The target is a DUF4160 domain-containing protein from Dyadobacter: MPKILEYFGIVFYFYSNDHLPIHVHVSYNEFETVFEIFFEEGKLKEVRLRDVPGIEALPAVQFKEARKVIEAYAEVIVNRWTDFFVLKKKVSIIKITKRL

The starting binder is a nanobody (VHH) of 124 residues: DVQLVESGGGLVQPGGSLRLSCAASGFTSSIDVMGWFRQAPGKEREFIGAILVGAGYKYYAVSEKGRFTISRDNSKNTLYLQMNSLRPEDTAVYYCAAFVSRYGGSGGLTFDYWGQGTLVTVSS

Predicted structure:
């Protein structure tokens, strides 16, 4: 499934699910956490976490950085989700090179 | 039966405005995404914009941002398209579409349901 963002070795990607809520898989080295993203009235409302069975969750540092990225890029994530799953468009990775 | 019925099309002068409606009925599951498309004669169907219903998030094609506004009345299950500053090149059949996700897996990620369309003609 497509990678959508990269931030200093942290990779954000969509897996093959096709239902809401929007799920973003976030990996760093061998660690991975799933972030569920909830919008209400067109704005980011909540981010919930889920473990990936058999994979260790992100370390505290990378989890904190990943949450910052998701909060800052929430609209980019929703737009890419819509492009990929609903509109069947190819999406490319955005490399974030500045610290948030 | 599941139905999407567009209305509000017609003849309008350049620079004018028009509001299209799409009434959704017969859906037994929640609609996840509703959208507007258009097709001019001899051209491929073009995406205008969509709303992610539960999220209230609106996503527009870059070319139409600023002139067209999507809104939805949740209580009436009706999608609207407000079109302003209309031009002759906006002449097309306008279609409403809906995406409904399925239990436990991917049956498809495309719009599953389409209306029959409403004609908009922009001409002097």
């Amino acid at each position: 499934m497509p990678k959508i963002l990269e931030y200093f070795g942290i990779v954000f990607y969509f897996y093959s699910n096709d239902h809401l809520p929007i799920h973003v898989h976030v990996s760093y080295n061998e660690f991975e956490t799933v972030f569920e993203i909830f919008f209400e009235e067109g704005k980011l409302k909540e981010v919930r976490l889920r473990d990936v069975p058999g994979i260790e969750a992100l370390p505290a540092v990378q989890f904190k950085e990943a949450r910052k990225v998701i909060e800052a890029y929430a609209e980019v994530i929703v737009n890419r989700w819509t492009d990929f799953f609903v509109l069947k468009k190819k999406v490319s990775i955005i490399k974030i090179t500045k610290r948030l | 039966d599941v139905q999407l019925v567009e209305s509000g099309g017609g003849l309008v002068q350049p620079g004018g405005s028009l509001r299209l409606s799409c009434a959704a009925s017969g859906f037994t599951s929640s609609i996840d995404v509703m959208g507007w498309f258009r097709q001019a004669p001899g051209k491929e169907r073009e995406f205008i914009g969509a709303i992610l219903v539960g999220a209230g998030y609106k996503y527009y094609a870059v070319s139409e941002k600023g002139r067209f506004t999507i809104s939805r009345d949740n209580s009436k299950n009706t999608l609207y398209l407000q079109m302003n500053s209309l031009r002759p090149e906006d002449t097309a059949v306008y279609y409403c579409a809906a995406f409904v996700s399925r239990y436990g897996g991917s049956g498809g990620l495309t719009f599953d349901y389409w209306g029959q369309g409403t004609l908009v003609t922009v001409s002097s």

The site has three parts. A target loop runs from Asn17 to Ile22, a strand leads into a turn from Phe39 to Gly42, and a helical stretch from Glu75 to Leu87 mixes hydrophobic side chains (Val78, Trp81, Val86, Leu87) with polar ones (Glu75, Asn79, Thr82, Asp83). The nanobody starts with CDR2 across the turn and the helix, CDR1 against the loop, and CDR3 reaching both the loop and the far end of the helix. Numbering is sequential along each chain and follows no antibody scheme. All structures and effects on binding are computed, not measured, and may be mistaken.

The first mutant, A55K in CDR2, is predicted to weaken binding greatly. Ala55 rests against target Phe39, while its backbone hydrogen-bonds to the backbone of target Glu41 and Gly42. With lysine there, the nanobody has no reliable placement on the target. A positive charge might look attractive beside the target's glutamates, but a long, charged side chain probably suits this close approach to a phenylalanine poorly. The starting design remains the current lead.

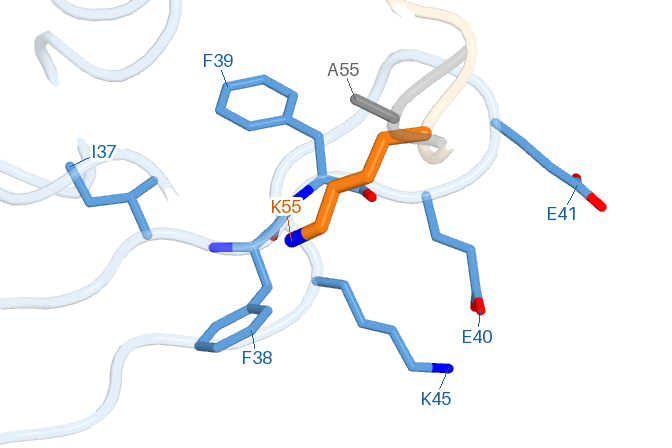
A55K is laid onto the earlier pose near target Phe39, Glu40 and Glu41, with the old side chain gray, the new one orange and target residues blue. Only one of the repeated predictions is pictured each time, with dashes for its possible hydrogen bonds; the description keeps to bonds found in a majority of the models.

D32V/Y57Q, pairing a replacement in CDR1 with one in CDR2, scores far below the current lead. Asp32 touches target Leu20. Tyr57 bridges two parts of the target, lying against Phe39 and Gly42 on one side and Glu75, Val78 and Asn79 on the other, with a hydrogen bond to Asn79. The mutant yields no trustworthy complex. Losing that broad aromatic surface is a plausible cause, although the effects of the two replacements cannot be separated, and neither is kept.

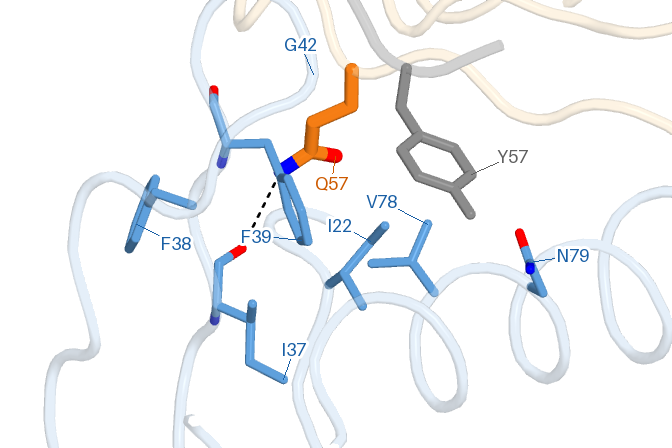
Y57Q is shown among target Phe39, Gly42, Val78 and Asn79.

With T110W in CDR3, predicted binding is stronger. Thr110 lies against target Lys88, whereas the tryptophan reaches target Trp81 and Val86 and hydrogen-bonds to the backbone of target Asp18. An indole offers a wide nonpolar face as well as a hydrogen-bond donor, and it seems large enough to tie the helix and the loop together. Nearby, binder Phe37 gains contact with target Leu87 and binder Phe99 with target Val86, while binder Tyr59 leaves target Leu87 and binder Leu109 leaves target Asp18 and Phe85. This mutant becomes the current lead.

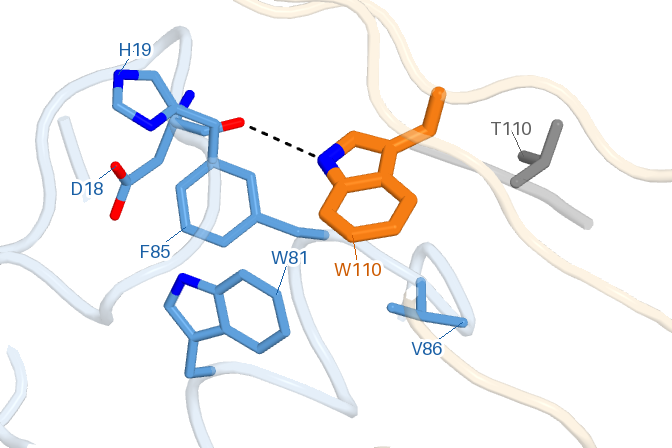
T110W is shown with the old binder laid onto the new pose, beside target Asp18, Trp81 and Val86.

G56H/F99Y, in CDR2 and CDR3 respectively, is far inferior by the score. In the current lead, Gly56 makes a main-chain hydrogen bond with target Gly42, and Phe99 leans on target Val86. The double mutant cannot be placed with confidence, so there are no new contacts to inspect. Histidine might crowd the turn, or the tyrosine hydroxyl might be unwelcome in a nonpolar spot, but this mutant cannot tell us which. Both replacements are dropped.

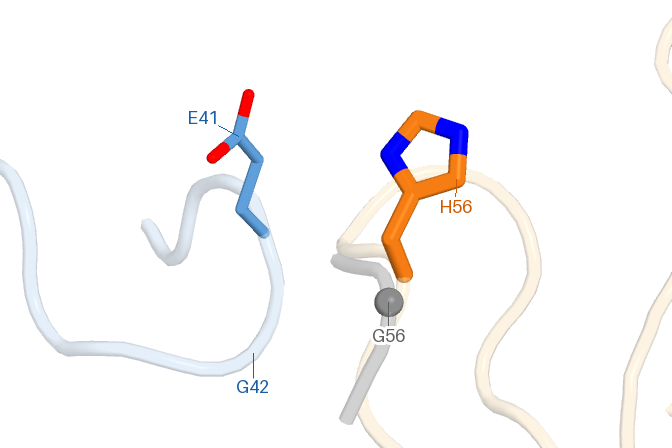
G56H is shown next to target Glu41 and Gly42.

S101L, in CDR3, scores above the current lead. The serine by now only grazes target His19, while leucine makes a hydrophobic contact with target Leu20. Binder Tyr103 also gains a hydrogen bond to the backbone of target Leu20, and binder Gly108 pairs its backbone with that of target Asp18. The larger side chain appears to seat CDR3 against the target loop, outweighing the contacts lost between binder Asp32 and target Leu20 and between binder Leu52 and target Trp81. Leu101 is carried forward with Trp110.

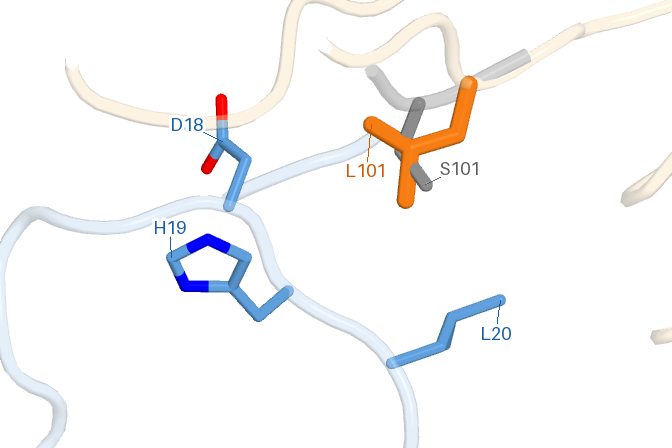
S101L is shown against target Asp18, His19 and Leu20.

V33I/L52F enlarges a hydrophobic residue in each of CDR1 and CDR2 and is predicted to strengthen binding. Position 33 trades target Val86 for target Trp81. Leu52 only skims target Ile22, Val78, Trp81 and Thr82, whereas phenylalanine settles against Ile22, Val78 and Trp81. Fuller coverage of this nonpolar patch is the likely benefit, though the credit belongs to the pair. Elsewhere, binder Asp32 regains target Leu20, and binder Trp110 now lies against target Asn17 and hydrogen-bonds to its backbone. Binder Gly56 and Tyr57 lose their hold on target Gly42, and binder Leu101 moves off target Leu20. Both replacements join the current lead.

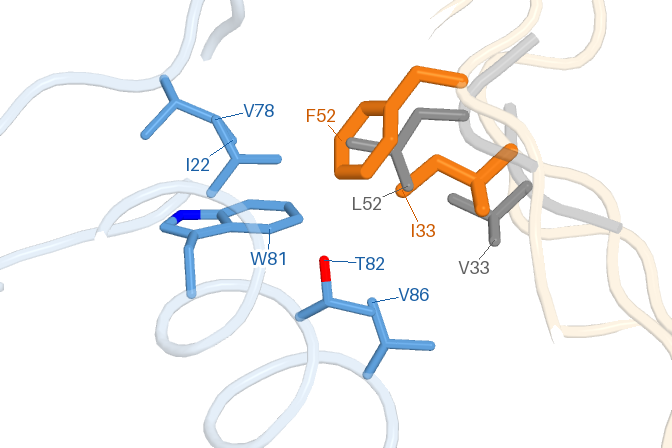
V33I/L52F is shown with target Ile22, Val78, Trp81, Thr82 and Val86.

Predicted binding is much weaker with Y59G in CDR2. Tyr59 lies along the target helix over Asn79, Thr82 and Asp83, and hydrogen-bonds to Asp83. Glycine removes the entire side chain and makes the backbone more flexible, and no convincing binding mode remains. Tyrosine probably suits this polar part of the helix because it can cover the surface while also offering a partner to a carboxylate. The current lead keeps Tyr59.

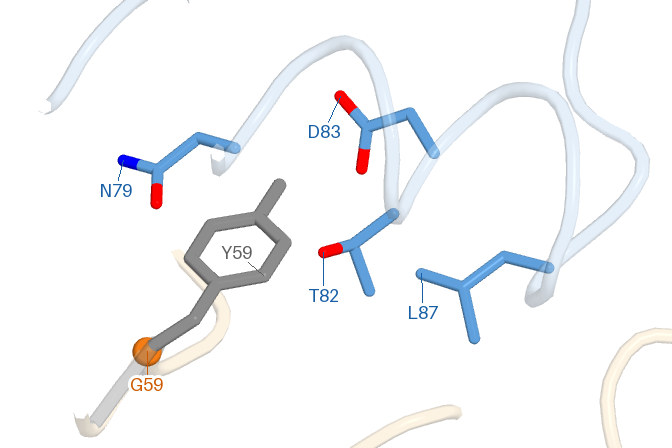
Y59G is laid onto the earlier pose beside target Asn79, Thr82, Asp83 and Leu87.

L101A, back in CDR3, is inferior by the score. Leu101 in the current lead rests on target Asp18 and His19. Alanine makes no consistent contact with the target, and binder Trp110 also loses its packing against target Asn17. Since leucine has now outscored both serine and alanine, the position seems to need a side chain long enough to reach the loop, and leucine stays.

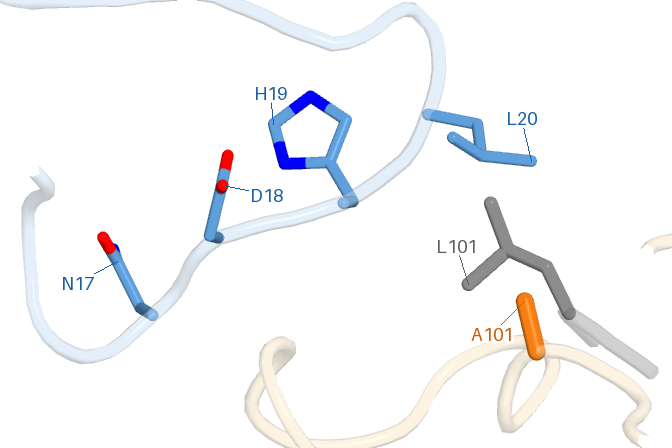
L101A is shown near target Asn17, Asp18, His19 and Leu20.

The CDR2 replacement Y57K scores far below the current lead. Tyr57 still spans target Phe39, Glu75, Val78 and Asn79, with its hydrogen bond to Asn79, and the lysine mutant has no dependable pose. Lysine could in principle pair with target Glu75, but a flexible chain is presumably a poor substitute for a flat ring between a phenylalanine and a valine. This single replacement shows that a change at position 57 alone can be very costly, which fits the earlier double mutant containing glutamine. Tyr57 is retained.

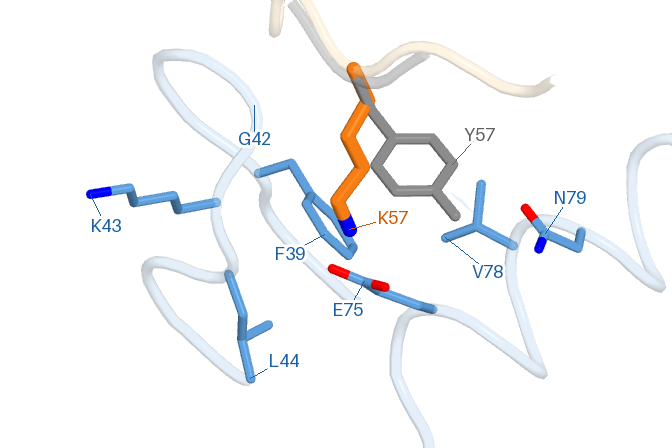
Y57K is laid onto the earlier pose among target Phe39, Glu75, Val78 and Asn79.

W110Y exchanges one aromatic residue for another in CDR3 and is predicted to weaken binding. Trp110 contacts target Asn17, Leu20 and Trp81 and hydrogen-bonds to the Asn17 backbone. Tyrosine instead turns to target Phe85, Val86 and Lys88, bonding to the Val86 backbone. Binder Phe52 and Leu101 pick up target Leu20, but the main-chain bond from binder Gly108 to target Asp18 disappears. Like the original threonine, tyrosine sits toward target Lys88 and away from the loop, which suggests that the value of tryptophan lies in bridging loop and helix. The current lead is unchanged.

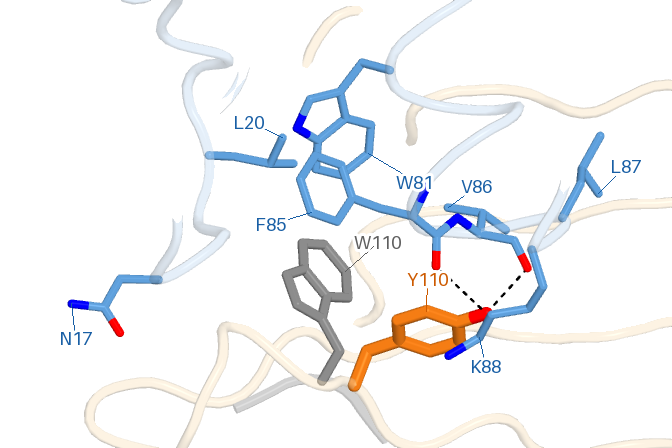
W110Y is shown with target Asn17, Leu20, Trp81, Phe85, Val86 and Lys88.

F99V, also in CDR3, is far inferior by the score. Phe99 packs against target Val86, which the shorter valine hardly reaches. The effect spreads to the target loop, where Asp18 loses its contact with binder Leu101 and its bond to binder Gly108, and Asn17 loses its bond to binder Trp110. New contacts from binder Phe52 and Leu101 to target Leu20, and from binder Leu109 to target Trp81, do not compensate. Phe99 may therefore support the shape of CDR3 in addition to touching the target, and it is kept.

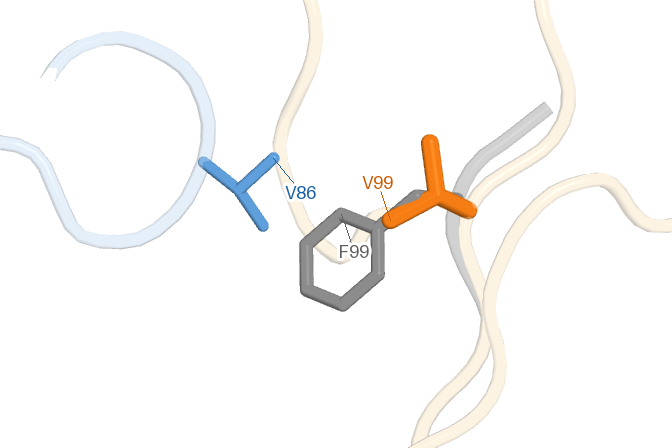
F99V is shown opposite target Val86.

With G56E in CDR2, predicted binding is essentially unchanged. Gly56 now only brushes target Gly42. The glutamate lies against target Glu41, and binder Tyr57 recovers its contact with target Gly42. The added packing may be offset by bringing like charges together. Position 56 evidently can accept a side chain in this background, but with no clear gain the current lead keeps its glycine.

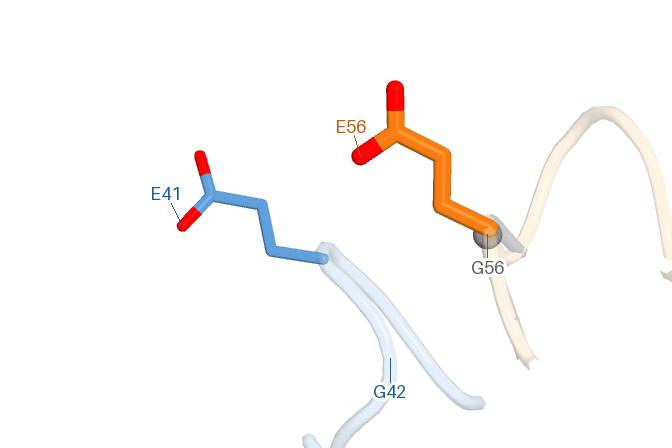
G56E is shown beside target Glu41 and Gly42.

D32I/G107D, in CDR1 and CDR3, is predicted to weaken binding sharply. Ile32 touches target Leu20 just as the aspartate does. Gly107 makes only glancing contact with target Asp18, and Asp107 is similarly loose against target Ser16, Asn17 and Asp18. The clearer changes are elsewhere: binder Gly108 and Trp110 lose their hydrogen bonds to the target loop and binder Ile33 leaves target Trp81, although Trp110 gains target Val86. An aspartate near target Asp18 could repel it or reshape CDR3, but neither replacement is tested alone, and both are discarded.

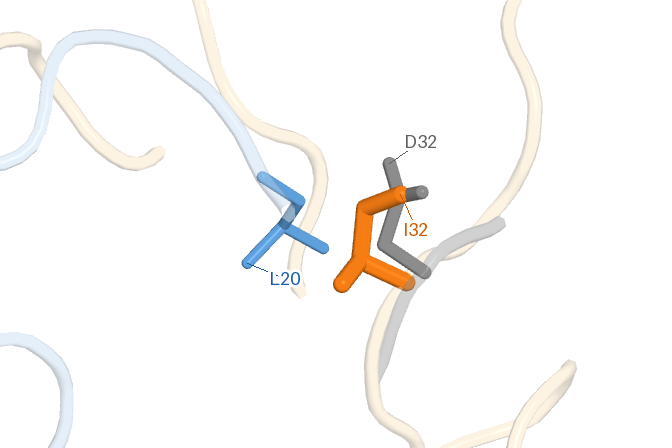
D32I is shown next to target Leu20.

Y103L in CDR3 scores below the current lead. Tyr103 lies against target His19, a contact that leucine scarcely maintains. Binder Leu101 and Gly108 also lose their interactions with target Asp18, and binder Ile33 loses target Trp81. The aromatic ring is probably the better partner for histidine and may steady the neighbouring residues, so tyrosine stays.

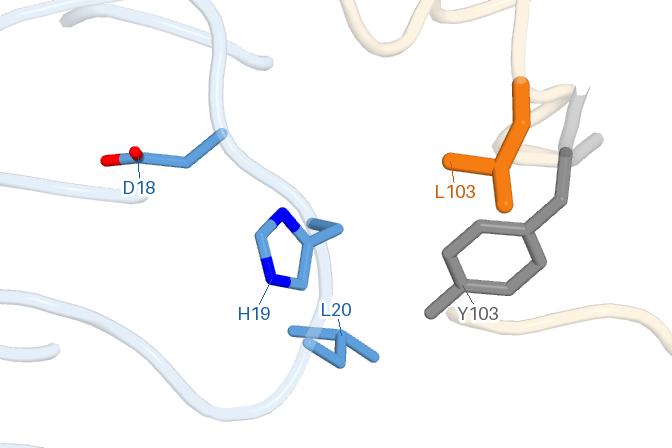
Y103L is shown with target Asp18, His19 and Leu20.

For G108S, further along CDR3, predicted binding is weaker. Gly108 bonds backbone to backbone with target Asp18, while serine bonds to the backbone of target Asn17. Binder Trp110 gives up its own bond to Asn17 and gains target Val86, as binder Ile33 and Leu101 lose target Trp81 and Asp18 respectively. The new hydrogen bond thus comes at the expense of existing ones, perhaps because glycine allows a closer approach of the two main chains. The replacement is not kept.

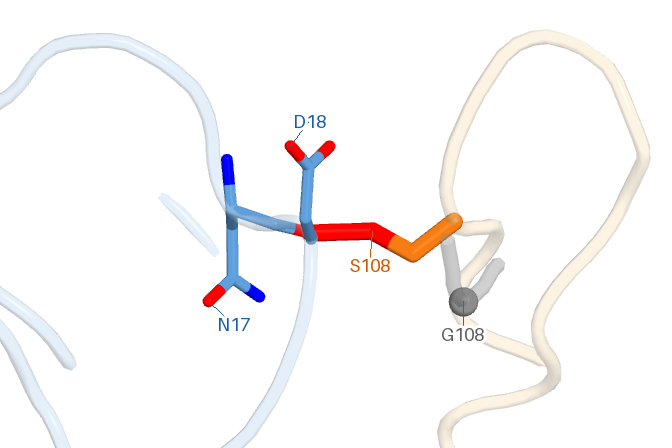
G108S is shown beside target Asn17 and Asp18.

A55W in CDR2 is inferior to the current lead by the score. Tryptophan preserves the alanine's contact with target Phe39 and its backbone bonds to target Glu41 and Gly42, and adds target Ile22, Ile37, Phe38 and Val78. Binder Tyr103 gains a bond to the backbone of target Leu20, and binder Trp110 gains target Phe85 and Val86. However, binder Asp32, Ile33 and Gly108 lose target Leu20, Trp81 and Asp18 respectively. The bulky ring seems to buy local packing by shifting the rest of the interface. Neither large residue tried here matches alanine, which stays.

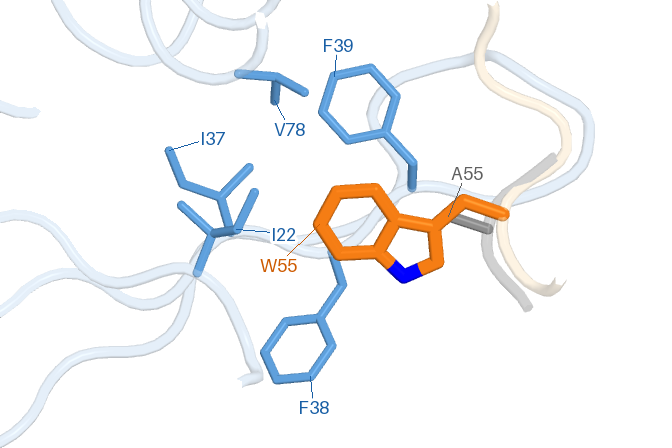
A55W is shown among target Ile22, Ile37, Phe38, Phe39 and Val78.

The best design of the series carries V33I/L52F/S101L/T110W, scores far above the start and has a confidently predicted interface. Its sequence is: DVQLVESGGGLVQPGGSLRLSCAASGFTSSIDIMGWFRQAPGKEREFIGAIFVGAGYKYYAVSEKGRFTISRDNSKNTLYLQMNSLRPEDTAVYYCAAFVLRYGGSGGLWFDYWGQGTLVTVSS

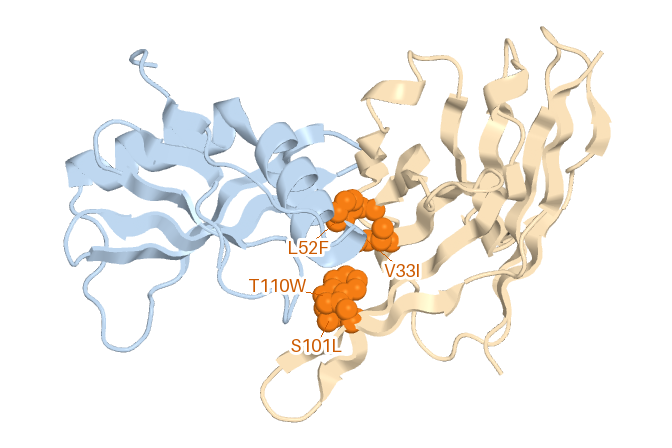
The whole final complex is shown with the target pale blue, the binder pale orange and the side chains of V33I/L52F/S101L/T110W as orange spheres.

The predictions favor a binder that holds the target's loop, turn and helix at once. Along the helix, they favor tyrosines at binder positions 57 and 59, which combine ring packing with hydrogen bonds to target Asn79 and Asp83. The hydrophobic patch around target Trp81 suits binder Ile33 and Phe52 as a pair, with Trp110 linking it to the loop. At the end of the helix, binder Phe99 covers target Val86, and framework Phe37 and Phe47 meet target Leu87. The target loop is best served by a side chain with the reach of leucine at binder position 101, an aromatic ring at 103 and glycine at 108, while the turn prefers a small residue at 55 and tolerates glutamate at 56.

The predictions disfavor lysine at binder position 55 or 57, smaller side chains at 59, 99, 101, 103 or 110, and replacements that add local contacts while costing CDR3 its hydrogen bonds to the backbone of target Asn17 and Asp18.